The target is an ASCH domain-containing protein from Enterobacteriaceae.

Target sequence: MSDLKSYWQDKYPSAFCWSFGDSPELADELAALVVAGKKRGTCGSLASYQQELLPVTPGAYHIVLDGKGKAVCVIRTLALRLIRFNEMNAELAALEGEGDLSLAYWQSAHQAFFEREGTWAPDMELVYEEFAVIEVA

Starting minibinder: QKKIKKRDFNMTEENFEKLKELLDDLGLSDEIDVDGMSDDELNELLEFLAENYPDAYYPVVMFFQNEGVIKQQKRR

Modelled complex:
């Protein structure tokens, strides 16, 4: 049963629903990292953020969906940072919670992600979000 | 550049009914009739709201995103 999405939409009326990643499988994996307490950071291309109809701001709530569209947690944006891909550091990479938490793993996974999006360049600009988990299913 | 921000909406009949209710709640049902709108007309609706009814723009975009009828930005 996925009534939790409606419950959270009522409780957080300004929250957007979204999924991490670019496939149902990646959405499942990344959401699980958030729920497990391993992922507290996320990023996307500046180009992608500039195309959004509604801007993300510090303090905003988001309802995270898994790969089947089921709500699994609520997060709150704490900070936004503009950073180039080739300026990523080990601390921010680890906060995204993937693999062995290394910068090298982050670089490989995110290069592949941005290549699929068609935005990849070694000096591409990213918006990096740091967030808190507010509720879990 | 390009007029590249075309959005596809996969609106169901239920989505249209909910949009009509939202517009009525926002006081716009006399101004805006969404019945049978194509995707192009829905994109024009968003531009119209942004320009003429900015207080309705946010709720309508949130409706589209929360119903899953428009593409969301991708994050890893």
């Amino acid at each position: 049963m996925s009534d939790l999405k409606s419950y959270w939409q009522d409780k957080y009326p300004s929250a957007f629903c979204w999924s991490f990643g670019d496939s149902p499988e990646l959405a499942d994996e990344l959401a699980a990292l958030v729920v497990a307490g391993k992922k507290r950071g996320t990023c996307g291309s500046l180009a992608s953020y500039q195309q959004e109809l509604l801007p993300v701001t510090p303090g905003a709530y988001h309802i995270v969906l898994d790969g089947k569209g089921k709500a699994v947690c609520v997060i709150r944006t704490l900070a936004l940072r503009l950073i180039r891909f080739n300026e990523m550091n080990a601390e921010l990479a680890a906060l995204e919670g993937e693999g062995d938490l290394s910068l090298a793993y982050w670089q490989s996974a995110h290069q592949a992600f941005f290549e699929r999006e068609g935005t990849w360049a070694p000096d591409m600009e990213l918006v990096y979000e740091e967030f808190a988990v507010i509720e879990v299913a | 550049q390009k007029k590249i921000k075309k959005r596809d909406f996969n609106m169901t009949e239920e989505n249209f009914e909910k949009l009509k209710e939202l517009l009525d709640d926002l006081g716009l049902s006399d101004e805006i009739d969404v019945d049978g709108m194509s995707d192009d007309e829905l994109n024009e609706l968003l531009e119209f709201l942004a320009e003429n009814y900015p207080d309705a723009y946010y709720p309508v975009v949130m409706f589209f995103q929360n119903e899953g009828v428009i593409k969301q930005q991708k994050r890893r």

All structures and binding outcomes here are computed predictions, with no affinity measurements behind them.

The first design, K5M+Q65L, leaves predicted binding unchanged from the starting binder, which serves as the reference until a design improves on it. Methionine meets the target's Q51 just as lysine did. On the binder's third helix, Q65 only grazes target F16 and E52, while leucine settles against F16 and L54, an added hydrophobic contact that brings no evident gain.

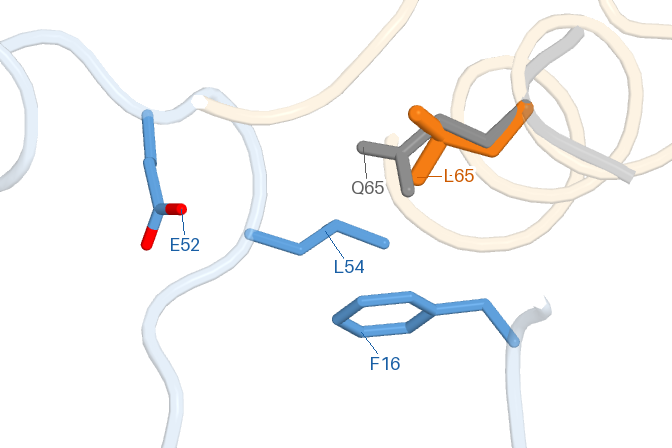
Q65L beside target F16, E52 and L54, with the old side chain gray, the new one orange and target residues blue. Only one of the repeated predictions is pictured each time, with dashes for its possible hydrogen bonds; the text counts only contacts that most of the models share.

With R7M+R75S, the modelled interface is about as good as before. Methionine keeps contact with target L53 but loses the hydrogen bond to the Q51 backbone. In the binder's tail, serine trades arginine's salt bridge with target E129 for a hydrogen bond to T42, while the backbone bond to G21 survives.

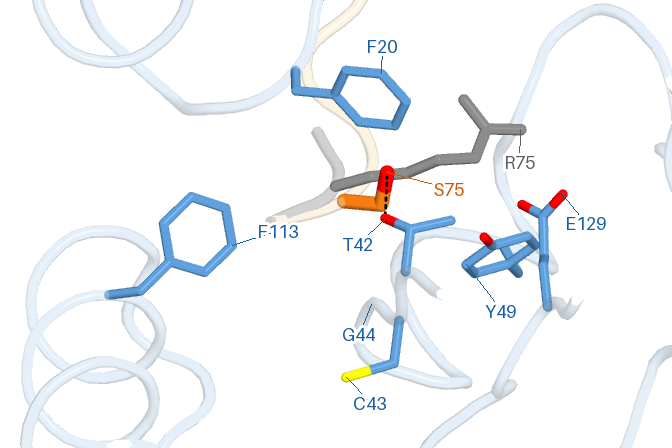
R75S among target T42, C43, Y49 and E129.

N66W+R76T makes no appreciable difference to predicted binding. Tryptophan reaches target Q9 and P13 and bonds to the backbone of A15 instead of C17. Threonine gives up the salt bridge to target E98, but the binder's backbone still bonds to K39 and C43, which may explain the tolerance.

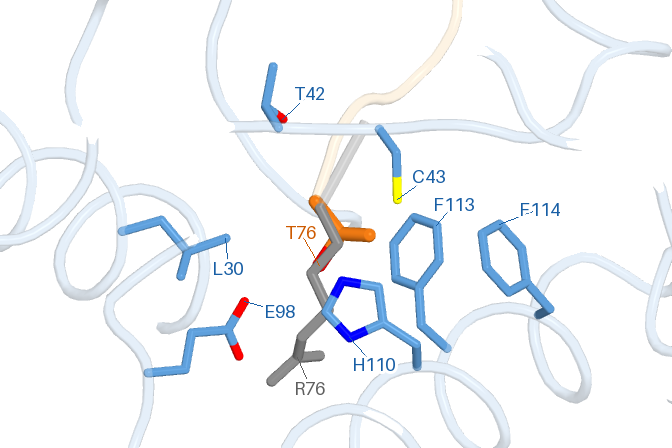
R76T with target C43, E98, H110 and F113.

Predicted binding is also unchanged for R7V+Y57M. Valine touches target L53 without bonding to Q51, and methionine loses the tyrosine's contact with target L54. Neither lost interaction seems essential here.

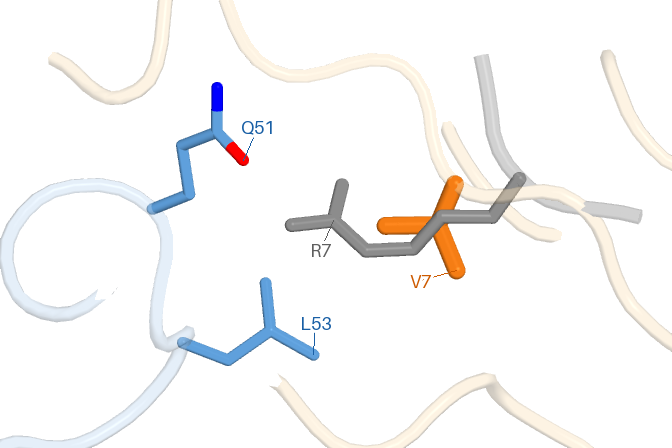
R7V next to target Q51 and L53.

Q65K+R76F comes out level with the reference in predicted binding. Lysine lies against target F16 and forms a salt bridge with E52. Phenylalanine occupies the terminal arginine's site, adding target L30 but losing the charge pairing with E98. A gain and a loss could be cancelling, or both could be small.

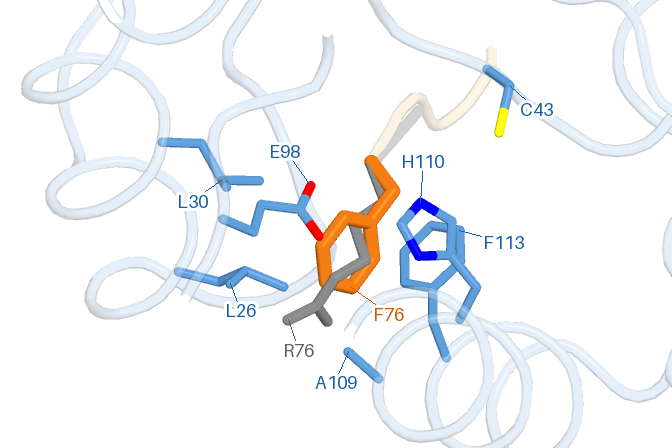
R76F among target L26, L30, E98, H110 and F113.

R7T+Q72M is predicted neither to strengthen nor to weaken binding. Threonine loses the bond to target Q51 and scarcely reaches L53. Methionine exchanges a hydrogen bond to the target's C17 backbone for contacts with F16 and E52.

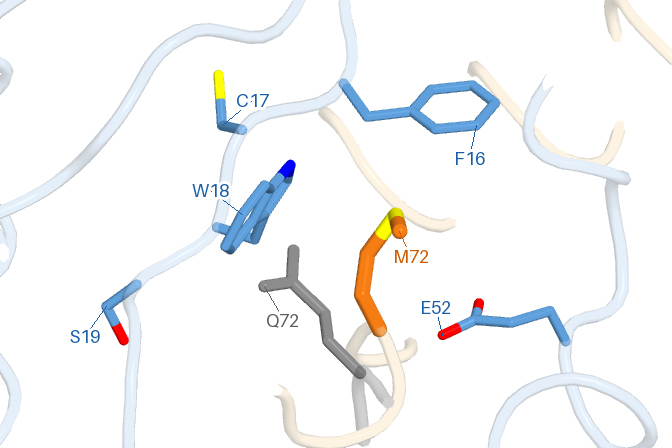
Q72M near target F16, C17, W18 and E52.

For Y57L+K74Y, predicted binding holds steady. Leucine only brushes target L54, where the larger ring made proper contact. At binder position 74, lysine's contact with target D22 gives way to tyrosine against F113, an aromatic pairing with no net benefit in this design.

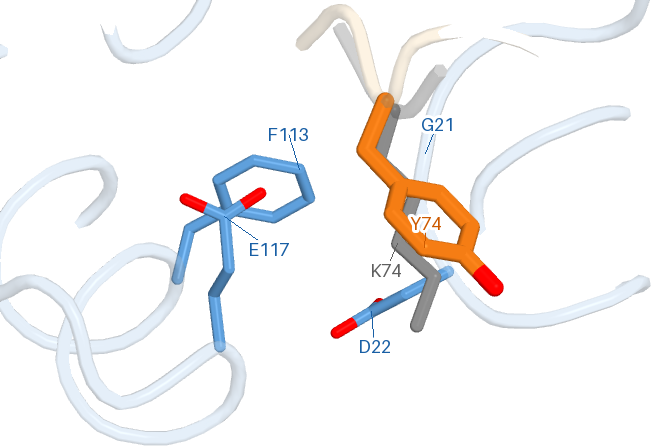
K74Y with target G21, D22, F113 and E117.

R7E+N66M leaves predicted binding much as it was. Glutamate has no lasting hold on the target, while M66 lies along target S14 and F16 and bonds to C17 through its backbone. The binder shifts, its Y58 and V61 leaving target L54 as its E67 finds target K5 and Q9, perhaps in compensation.

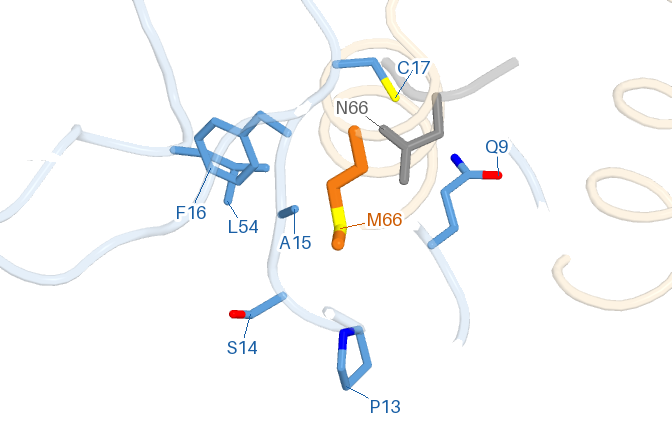
N66M beside target S14, F16 and C17.

The modelled interface is no better or worse with R75N+R76F. Asparagine retains contact with target W18 and Y49 and adds a hydrogen bond to T42, while phenylalanine again reaches L30. Both tail salt bridges are gone, yet the backbone bonds persist, suggesting that the main chain supplies much of the grip.

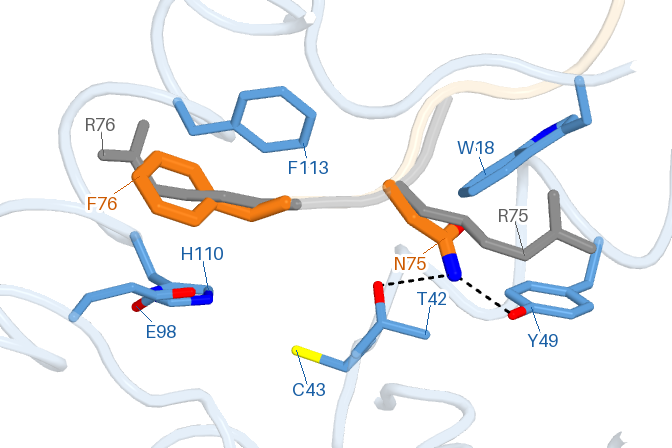
R75N+R76F among target W18, T42, Y49, E98 and F113.

Q65R+R76F has no clear effect on predicted binding. Arginine pairs with target E52, as lysine did, but lacks the F16 contact. Phenylalanine again swaps the salt bridge to target E98 for contact with L30, and binder N66 loses its bond to target C17.

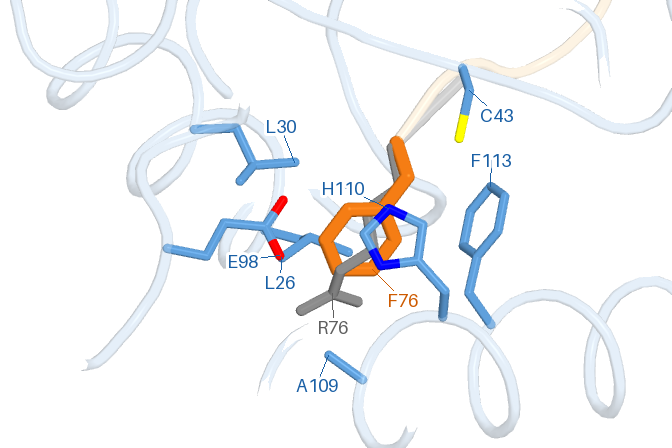
R76F with target L26, L30, E98 and F113.

Y57W+Y58L likewise leaves predicted binding unchanged. Both tyrosines rested on target L54, whereas tryptophan leans on L53 and leucine hardly reaches L54. This hydrophobic patch appears to accept several arrangements.

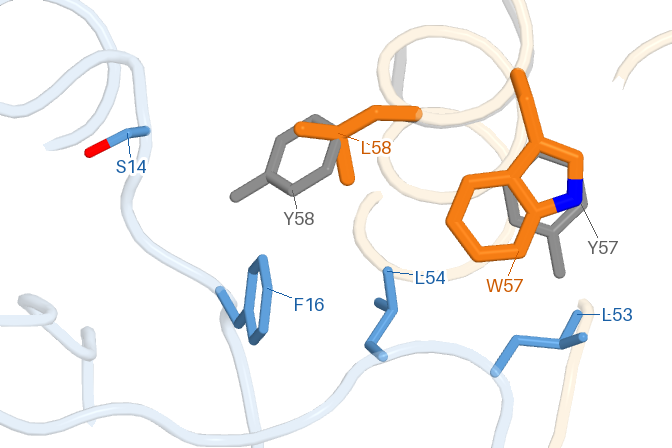
Y57W+Y58L facing target S14, F16, L53 and L54.

Q73G+R75G is predicted to weaken binding. In the reference, Q73 contacts target Y49 and E52, and R75 contacts W18, Y49 and E129. With two glycines, the binder cannot be placed reliably, so its new contacts are unknown. Glycine removes the side chains and frees the backbone, probably making the tail harder to hold in position.

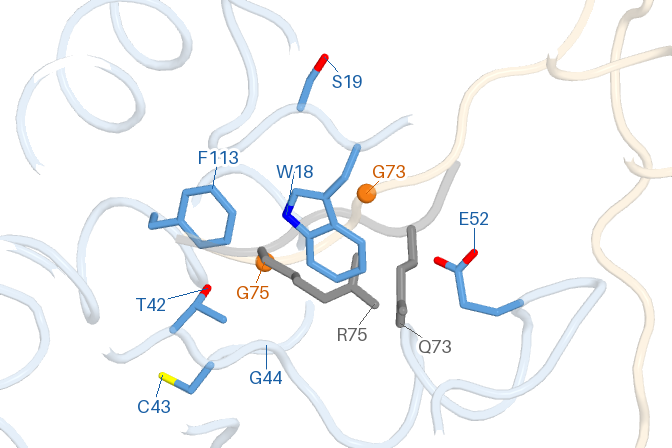
Q73G+R75G with target W18, T42, C43 and E52.

With Y57F+Q73R, the modelled interface improves, and this design becomes the reference. Phenylalanine, lacking tyrosine's hydroxyl, touches target L53 as well as L54. Arginine keeps glutamine's contacts, adds target S48 and forms salt bridges with E52 and E129, although binder R75 lets go of target Y49. A nonpolar ring suits two leucines and a long cation suits two glutamates, so either substitution could be responsible.

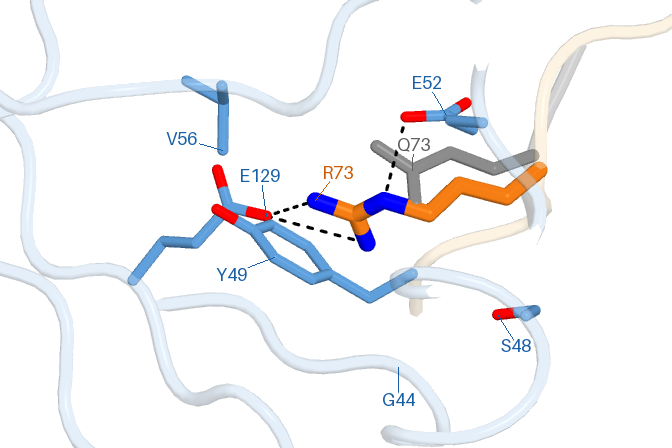
Q73R among target S48, Y49, E52 and E129.

Predicted binding is improved by P59R+E67N, and both substitutions are carried forward. Neither position makes lasting contact with the target before or after, so the contacts do not explain the gain. Replacing proline may steady the binder's third helix, but that is only an inference.

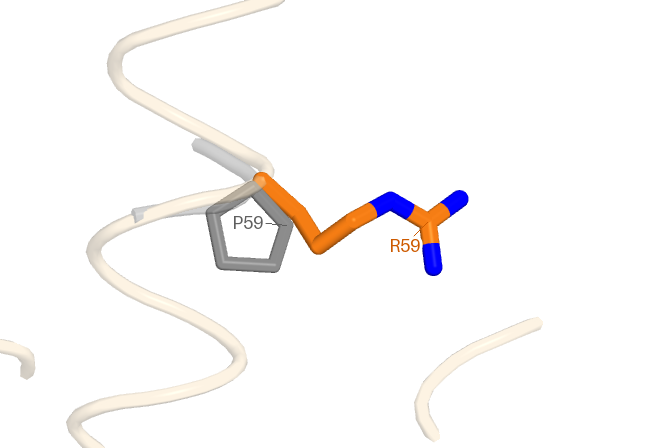
P59R on the binder, with no target residue close enough to show.

Q65R+N66E reduces predicted binding. Arginine keeps contact with target F16 and adds a salt bridge to E52 and a bond to the L54 backbone. Glutamate engages target K5 and Q9 but abandons asparagine's bond to the C17 backbone, and its carboxylate cannot donate hydrogen bonds as the amide can. That may matter here, although earlier designs lost the same bond without penalty.

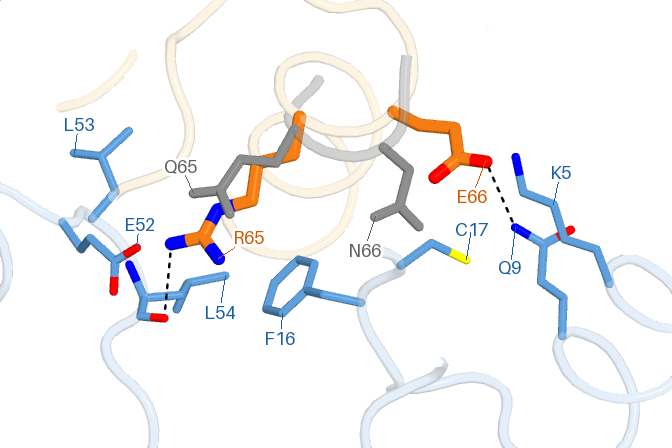
Q65R+N66E near target K5, Q9, F16, C17 and E52.

R73H+R76V matches the reference in predicted binding and is not kept. Histidine stays against target S48, Y49 and E52, with a hydrogen bond to E52 in place of the salt bridges. Valine loses target E98 but preserves the backbone bonds and contact with H110 and F113. New contacts from binder K74 and R75 may offset the losses.

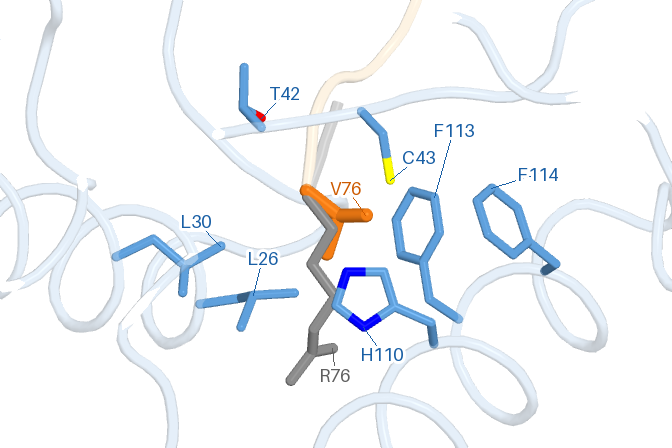
R76V beside target T42, C43, H110 and F113.

M62L+Q65K is predicted to strengthen binding and gives the new reference. Leucine keeps methionine's contacts with target S14 and F16 while releasing P13. Lysine stays on F16 and takes over the salt bridge to target E52 from binder R73, and binder N66 gains contacts with target A15 and F16. Q65K brought no gain alongside R76F earlier, so the benefit may come from leucine or depend on the surrounding sequence.

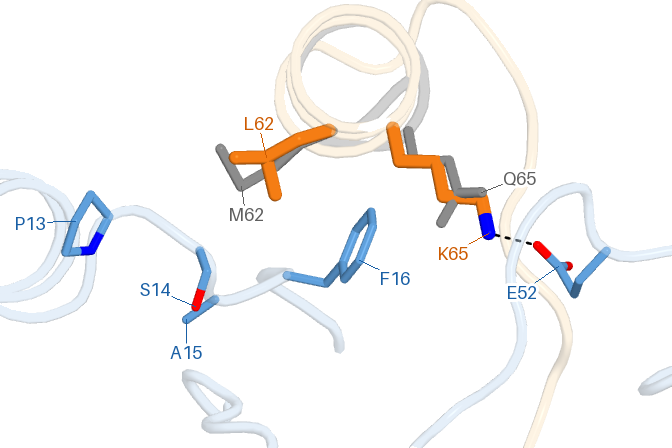
M62L+Q65K with target P13, S14, A15, F16 and E52.

The modelled interface deteriorates with R7L+S29G. Leucine loses the bond to target Q51 and most of the contact with L53, and binder F57 and Y58 lose target L53 and F16, respectively. Binder position 29 has no lasting target contact, though glycine could loosen its loop. Since other replacements of R7 were tolerated earlier, leucine cannot simply take the blame.

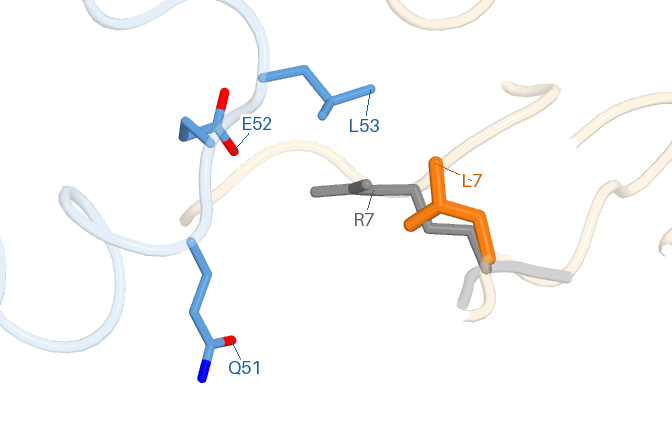
R7L next to target Q51, E52 and L53.

E14D+E17K leaves predicted binding unchanged, and the reference stands. Both positions lie on the binder's first helix, and neither engages the target with its old or new side chain.

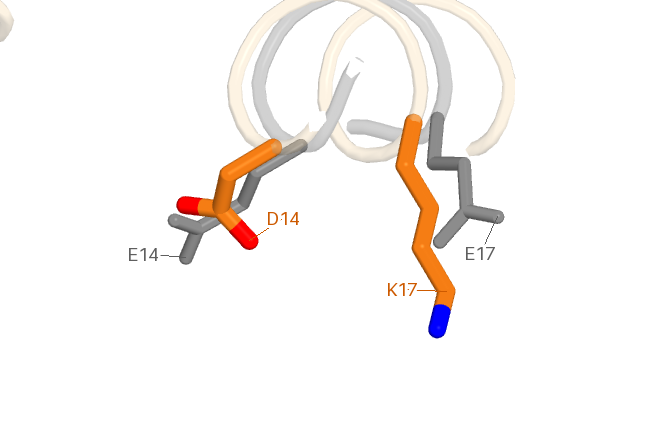
E14D+E17K on the binder, with no target residue near enough to draw.

The best design overall carries Y57F+P59R+M62L+Q65K+E67N+Q73R. Its predicted binding is greatly improved over the start, and its interface is modelled with confidence.

Final sequence: QKKIKKRDFNMTEENFEKLKELLDDLGLSDEIDVDGMSDDELNELLEFLAENYPDAFYRVVLFFKNNGVIKQRKRR

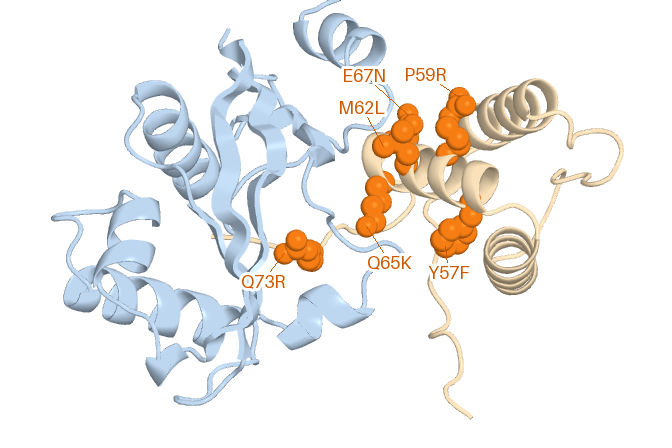
The final complex, with the target pale blue, the binder pale orange and side chains that differ from the start as orange spheres.

Against this target, the predictions favor a binder that combines a hydrophobic helix face with a well-anchored tail. On the helix, aromatic F57 and Y58 and aliphatic V61 and L62 cover the target's F16, L53 and L54. Beside them, lysine at 65 offers a hydrocarbon stem to target F16 and a charge to E52, and a neutral amide at 66 bonds to the target backbone at A15 and C17. Arginine at 59 and asparagine at 67 are favored as a pair without contacting the target, while binder R7 adds a hold on target Q51 and L53.

In the tail, the predictions favor arginine at 73 near target E52 and E129, with histidine tolerated, and backbone bonds from positions 75 and 76 to target G21, K39, T42 and C43. Those two positions accept varied side chains, so their salt bridges appear dispensable. The combinations to avoid are glycines at 73 and 75, arginine at 65 with glutamate at 66, and leucine at 7 with glycine at 29, each of which is predicted to weaken binding.